# Substitutions in a minibinder designed against a RusA-like resolvase

The target was the RusA-like resolvase from Demosthenesvirus.

Target sequence: MTATYRVWGIGLNPEPWAMGKPTMIFNPKTKKYWPKYSPNKTLKAYQDAVRAELQARDVQVEPGMYRLRFTFSRQLEIAVNRTSTSTSHVADTTNMQKATEDALQGVAIGNDRDVIDVGGRLAGPQMVSTVPYVIIEVWSQLETYELDPPLGDPAQEELKRVFQEFLQPEIIDNTWEP

Starting binder sequence: DTLRFRGGSDASIPLLIALVLHAARSSGSLDAAFDVLRAAVEDLDDPERRRLGRRAVEEIRRRVR

All structures and binding outcomes described here were predicted by computation, and none was measured.

## 1. G8M and L16M

Binder Gly8, in the N-terminal loop, had no stable target contact, whereas Leu16 in helix 1 lay against target Val162, Phe163 and Phe166. Changing both to methionine was predicted to be very harmful, and the starting design remained the reference. No reliable binding mode emerged. The loop may have needed glycine's flexibility, or methionine may have fitted the hydrophobic patch poorly.

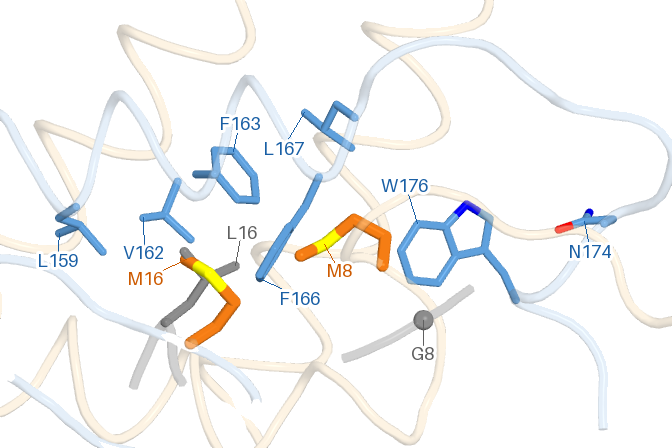
L16M and G8M near target Val162, Phe163 and Phe166, with old side chains in gray, new ones in orange and target residues in blue. Throughout, dashed lines are the polar contacts of just the one model drawn; some don't hold up in repeat predictions, and the text doesn't count them.

## 2. A18N and L19I

In binder helix 1, Ala18 touched target Tyr133, and Leu19 sat among target Gly9, Ile135, Leu159 and Val162. The substitutions gave a large predicted loss and were dropped. The binder could not be placed with confidence. A polar amide beside the aromatic ring, or β-branching in a closely fitted site, could each have been responsible.

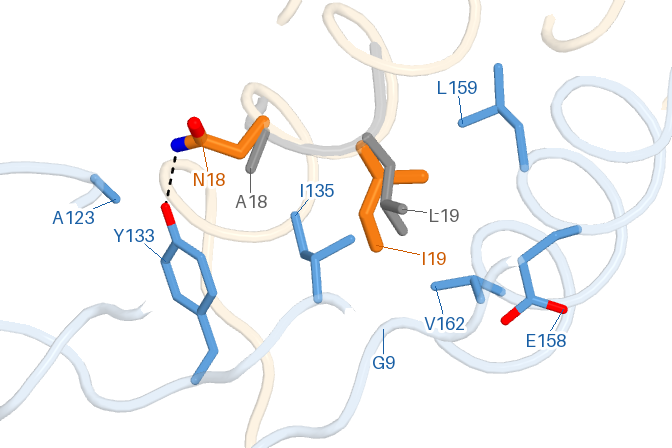
L19I and A18N with target Gly9, Tyr133, Ile135, Leu159 and Val162.

## 3. L16V and V36I

Binder Leu16 contacted target Val162, Phe163 and Phe166, while Val36 in helix 2 met target Gln156, Leu159 and Lys160. The pair was predicted to be harmless, and the reference was unchanged. Val16 reached only Phe163, and Ile36 kept the same partners. New backbone hydrogen bonds, from binder Arg6 to target Gln168 and binder Gly7 to target Phe166, may have offset the reduced packing.

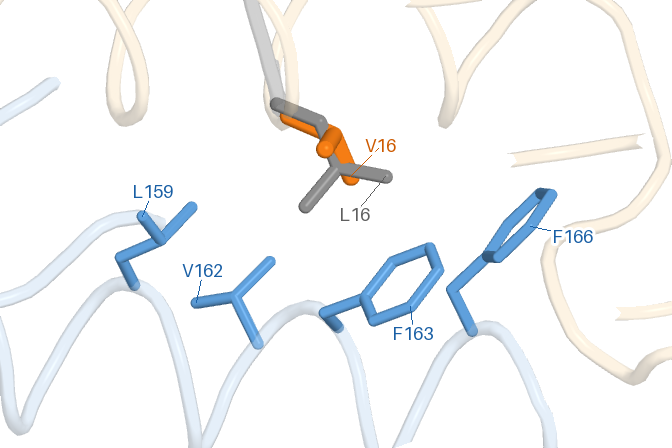
L16V beside target Leu159, Val162, Phe163 and Phe166.

## 4. R6K and L15Y

Binder loop residue Arg6 lay against target Glu165 and Glu170, with a backbone hydrogen bond to the latter. Leu15 in helix 1 contacted target Gly9, Ile10, Tyr133 and Val162. The design was far inferior by the score and was discarded. Its docking was uncertain. Since lysine preserved the charge, the bulky, hydroxyl-bearing tyrosine was the likelier cause.

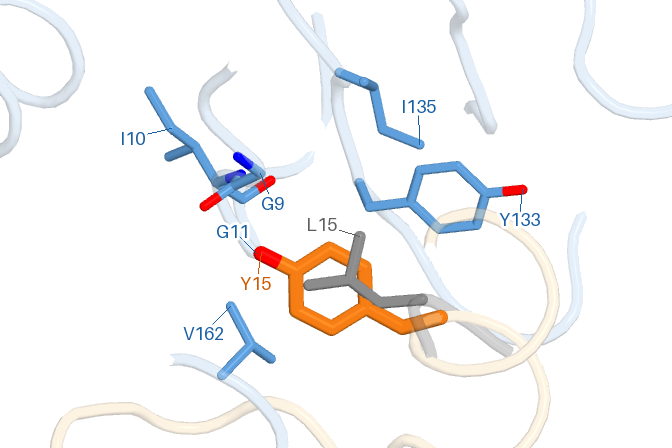
L15Y among target Gly9, Ile10, Tyr133 and Val162.

## 5. A23V and L37F

Binder Ala23 in helix 1 touched target Ala155, and Leu37 in helix 2 touched target Leu159 and Phe163. Enlarging both left predicted binding about the same, so the reference stood. The binder adopted a different pose, with Val23 against target Leu159 and Phe37 against target Phe163. Repositioning apparently accommodated the extra bulk without benefit.

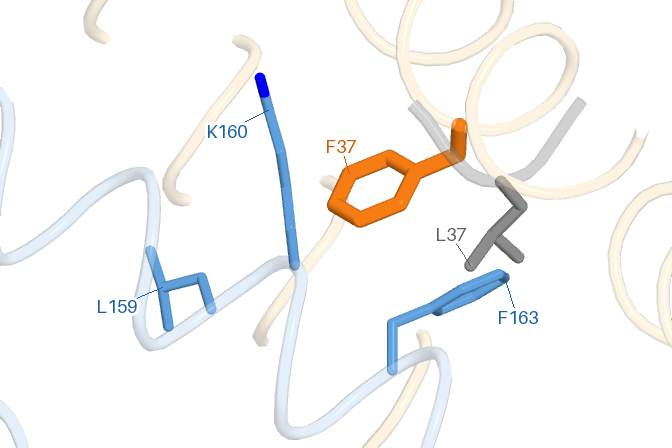
L37F with target Leu159, Lys160 and Phe163.

## 6. G7P and L16P

Proline replaced binder Gly7, whose loop backbone hydrogen-bonded to target Glu170, and Leu16, which faced target Val162, Phe163 and Phe166. The design was expected to be a much weaker binder and was not retained. No dependable complex was obtained. Proline restricts the backbone and lacks an amide hydrogen, so it may have distorted the loop, helix 1 or both.

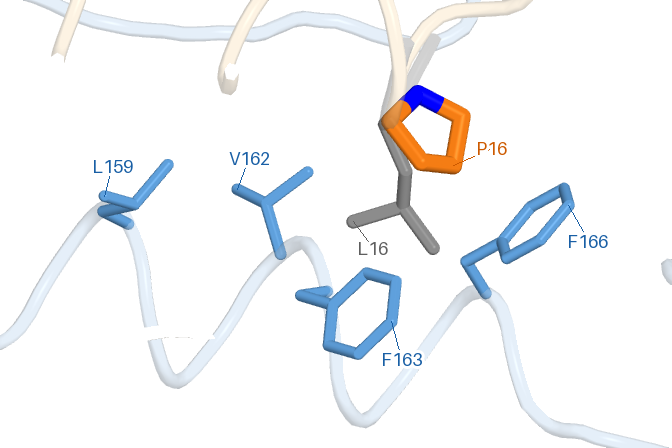
L16P facing target Val162, Phe163 and Phe166.

## 7. R49F and V57Q

In binder helix 3, Arg49 hydrogen-bonded to the backbone of target Leu167 and lay along Gln168 and Pro169, while Val57 touched target Phe163. The modelled interface deteriorated sharply, and neither substitution was kept. The binder's position became uncertain. Phenylalanine's inability to donate the hydrogen bond and glutamine's polarity at a hydrophobic contact were both plausible causes.

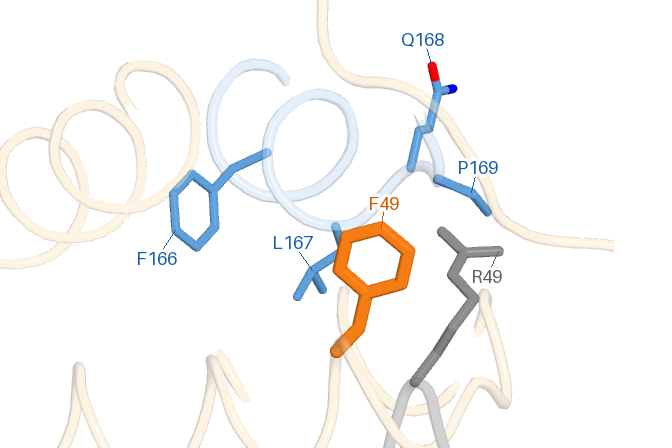
R49F, laid onto the earlier design's pose, with target Leu167, Gln168 and Pro169.

## 8. S26R and D43E

Binder Ser26 in helix 1 only grazed target Tyr5, Leu151, Gly152 and Ala155, and Asp43 in helix 2 had no persistent partner. The substitutions were predicted to be helpful, and this design became the reference. Arg26 hydrogen-bonded to target Tyr5 and rested against Tyr5, Trp139 and Ala155. Glu43 formed a salt bridge with target Lys160, which binder Ala40 now also touched. The longer side chains probably spanned gaps that the originals could not, although their contributions were not separated.

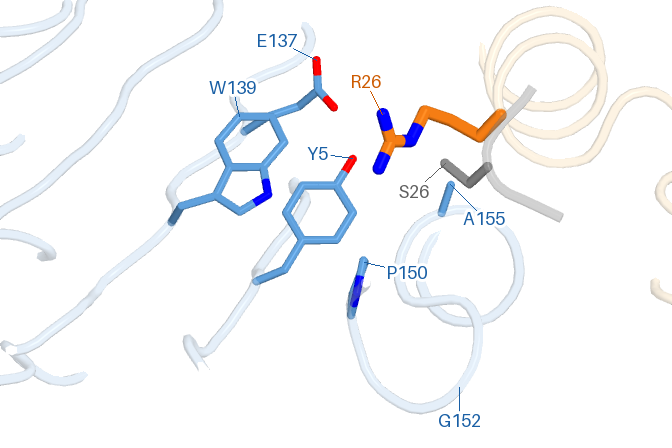
S26R near target Tyr5, Glu137, Trp139 and Ala155.

## 9. S9D, L15F and A18L

Binder loop residue Ser9 brushed target Gly11 and Leu12. In helix 1, Leu15 met target Gly9, Ile10, Tyr133 and Val162, and binder Ala18 shared Tyr133. This combination was inferior by the score and was set aside. Asp9 made no lasting contact, Leu18 still touched only Tyr133, and Phe15 exchanged target Gly9 and Ile10 for Gly11. Together with the L15Y design, this suggested that an aromatic ring fitted position 15 less well than leucine.

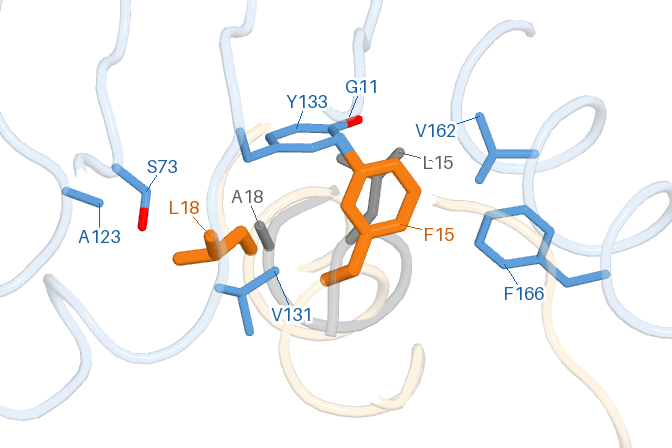
L15F and A18L with target Gly11, Tyr133 and Val162.

## 10. L19R and A40V

Binder Leu19 occupied the site formed by target Gly9, Ile135, Leu159 and Val162, and Ala40 in helix 2 touched target Lys160 and Phe163. A large predicted loss left the reference in place. No convincing pose was found. Burying a charge among nonpolar residues was probably costly, though Val40 may also have crowded the target.

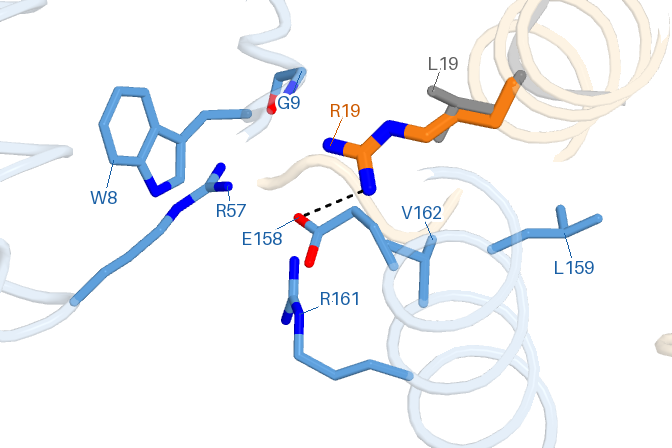
L19R near target Gly9, Glu158, Leu159 and Val162.

## 11. D10P and I13M

At the start of binder helix 1, Asp10 lay near the similarly charged target Glu53, and Ile13 touched target Phe166. The modelled interface improved, and both substitutions were carried forward. Pro10 contacted target Ile171, while Met13 kept Phe166 and added target Trp176. Binder Ala11, Leu52 and Arg55 gained contacts with target Glu165, Ile172 and Pro178, respectively. Relief of repulsion and broader packing may both have helped, and proline is generally well tolerated at the beginning of a helix.

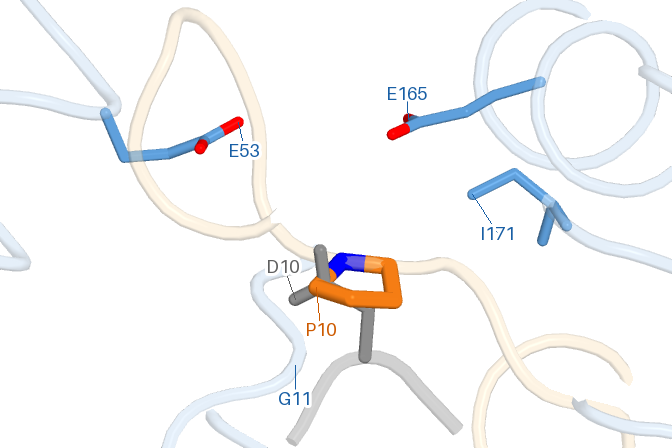
D10P with target Glu53, Glu165 and Ile171.

## 12. P14A and R25E

Within binder helix 1, Pro14 touched target Val131, and Arg25 had no consistent contact. The design was expected to be a stronger binder and replaced the reference. Ala14 retained Val131, and Glu25 formed a salt bridge with target Arg121. Binder Arg26 lost target Trp139 and now lay near the positive Arg121. The new charge pair, a more regular helix without Pro14, or both could explain the gain.

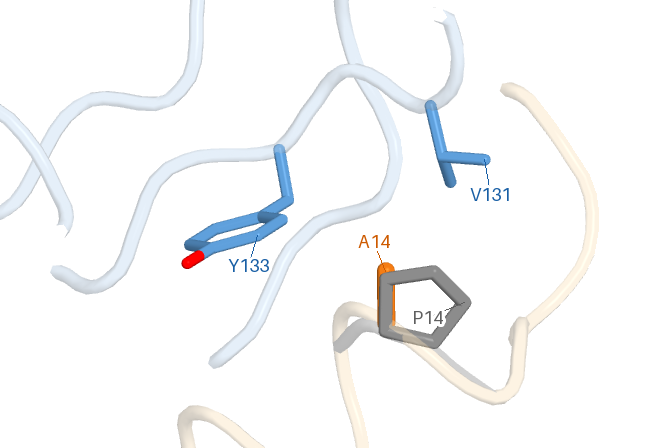
P14A beside target Val131 and Tyr133.

## 13. L15K and R26S

Binder Leu15 contacted target Gly9, Tyr133 and Val162. Binder Arg26 leaned on and hydrogen-bonded to target Tyr5, and formed a salt bridge with target Glu137. Replacing them was predicted to be severely harmful, so both were retained. The altered binder had no well-defined placement. Because earlier designs had docked with Ser26, a charge in the hydrophobic site at position 15 was the stronger suspect.

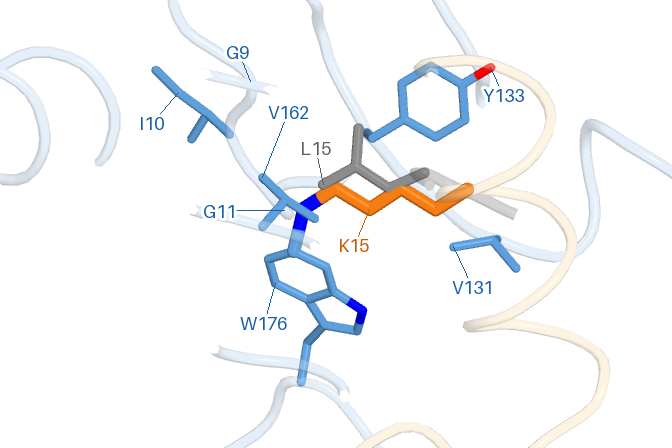
L15K among target Gly9, Tyr133 and Val162.

## 14. L37W and E59I

Binder Leu37 lay against target Leu159 and Phe163, and Glu59 in helix 3 touched target Trp176. By the score, the design was far inferior, and it was not adopted. The complex could not be modelled reliably. Tryptophan may have exceeded the room at position 37, where phenylalanine had been tolerated in a different pose, but an effect of Ile59 could not be excluded.

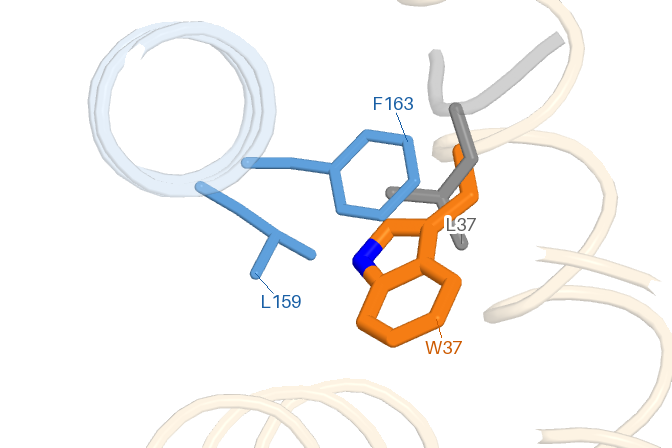
L37W facing target Leu159 and Phe163.

## 15. R26E and R55E

Binder Arg26 engaged target Tyr5 and Glu137 while lying near Arg121, and Arg55 in helix 3 touched target Pro178. Reversing both charges produced a predicted loss, and the reference stood. Glu26 touched target Ala155 but lost Tyr5 and faced the negative Glu137, while Glu55 had no stable partner. Binder Met13, His22 and Leu52 lost target Trp176, Ile135 and Ile172, respectively, whereas binder Phe5 and Ala56 gained target Phe166 and Phe163. Turning a salt bridge into a repulsion probably contributed to the loss.

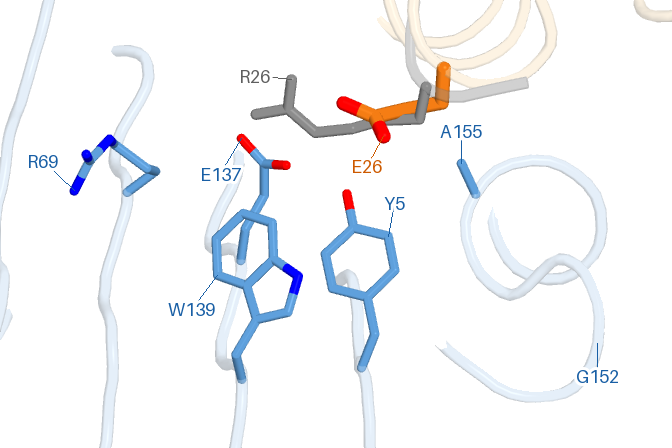
R26E near target Tyr5, Glu137 and Ala155.

## 16. D1T and L16F

The binder's N-terminal Asp1 made no regular target contact, while Leu16 still met target Val162, Phe163 and Phe166. A much weaker binder was expected from these substitutions, and they were discarded. No trustworthy pose resulted. Phenylalanine was plausibly too large for position 16, where the smaller valine had been tolerated.

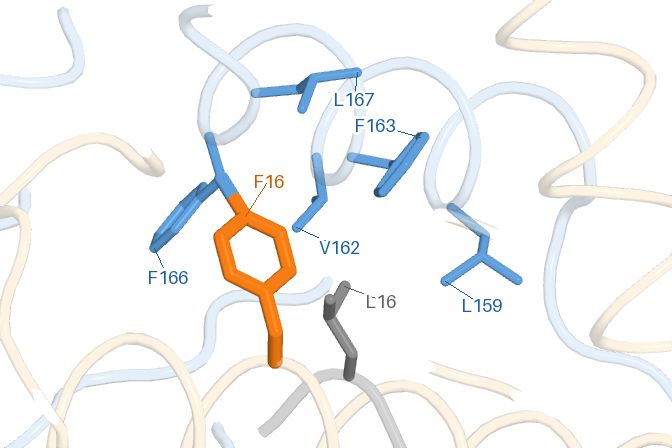
L16F with target Val162, Phe163 and Phe166.

## 17. L3Q, A11Q and E43R

Binder loop residue Leu3 had no sustained contact, Ala11 in helix 1 touched target Glu165 and Phe166, and Glu43 in helix 2 paired with target Lys160. The substitutions gave a predicted gain and entered the reference. In a shifted pose, Gln3 skimmed target Glu170, Gln11 met target Val131, and Arg43 lay near the similarly charged Lys160. Binder Arg26 gained target Leu151 and Ala155 but lost its hydrogen bond to Tyr5, and binder Leu52 lost target Ile172 and Trp176. These contacts did not readily explain the gain.

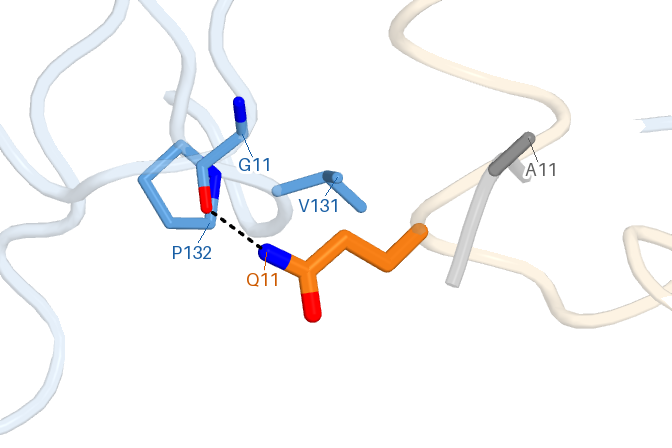
A11Q, with the old binder laid onto the new pose, near target Gly11, Val131 and Pro132.

## The final design and the target's preferences

Design 17 was the best overall, far superior to the start by the score and with a confidently predicted interface. It carried L3Q, D10P, A11Q, I13M, P14A, R25E, S26R and D43R.

Final binder sequence: DTQRFRGGSPQSMALLIALVLHAAERSGSLDAAFDVLRAAVERLDDPERRRLGRRAVEEIRRRVR

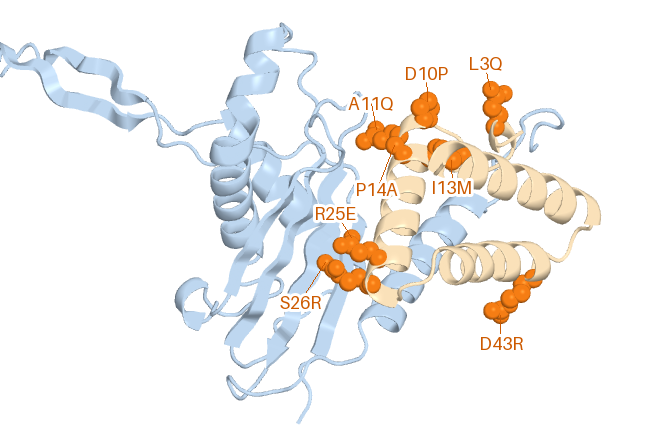
The final complex, with the target in pale blue, the binder in pale orange and side chains that differ from the start as orange spheres.

Because substitutions were always combined, preferences at single positions remained inferences. The predictions favored leucine at binder positions 15, 16 and 19, against the target's strand residues Gly9, Tyr133 and Ile135 and helical residues Leu159, Val162, Phe163 and Phe166. Binder Leu37, Ala40, Val41 and Val57 surrounded target Phe163 with aliphatic side chains, and binder Arg49 supplied a hydrogen bond to the target backbone at Leu167.

At the edges, the predictions favored binder Glu25 opposite target Arg121, binder Arg26 near target Glu137, and a first helix bearing Pro10, Met13 and Ala14. Binder position 43 accepted either charge. They disfavored designs with charges at binder positions 15 or 19, aromatic rings at 15 or 16, proline at 16, glutamate at 26 or tryptophan at 37. Even the conservative L16M and L19I accompanied large predicted losses, so the favored course was to preserve the central leucines and adjust the surrounding positions.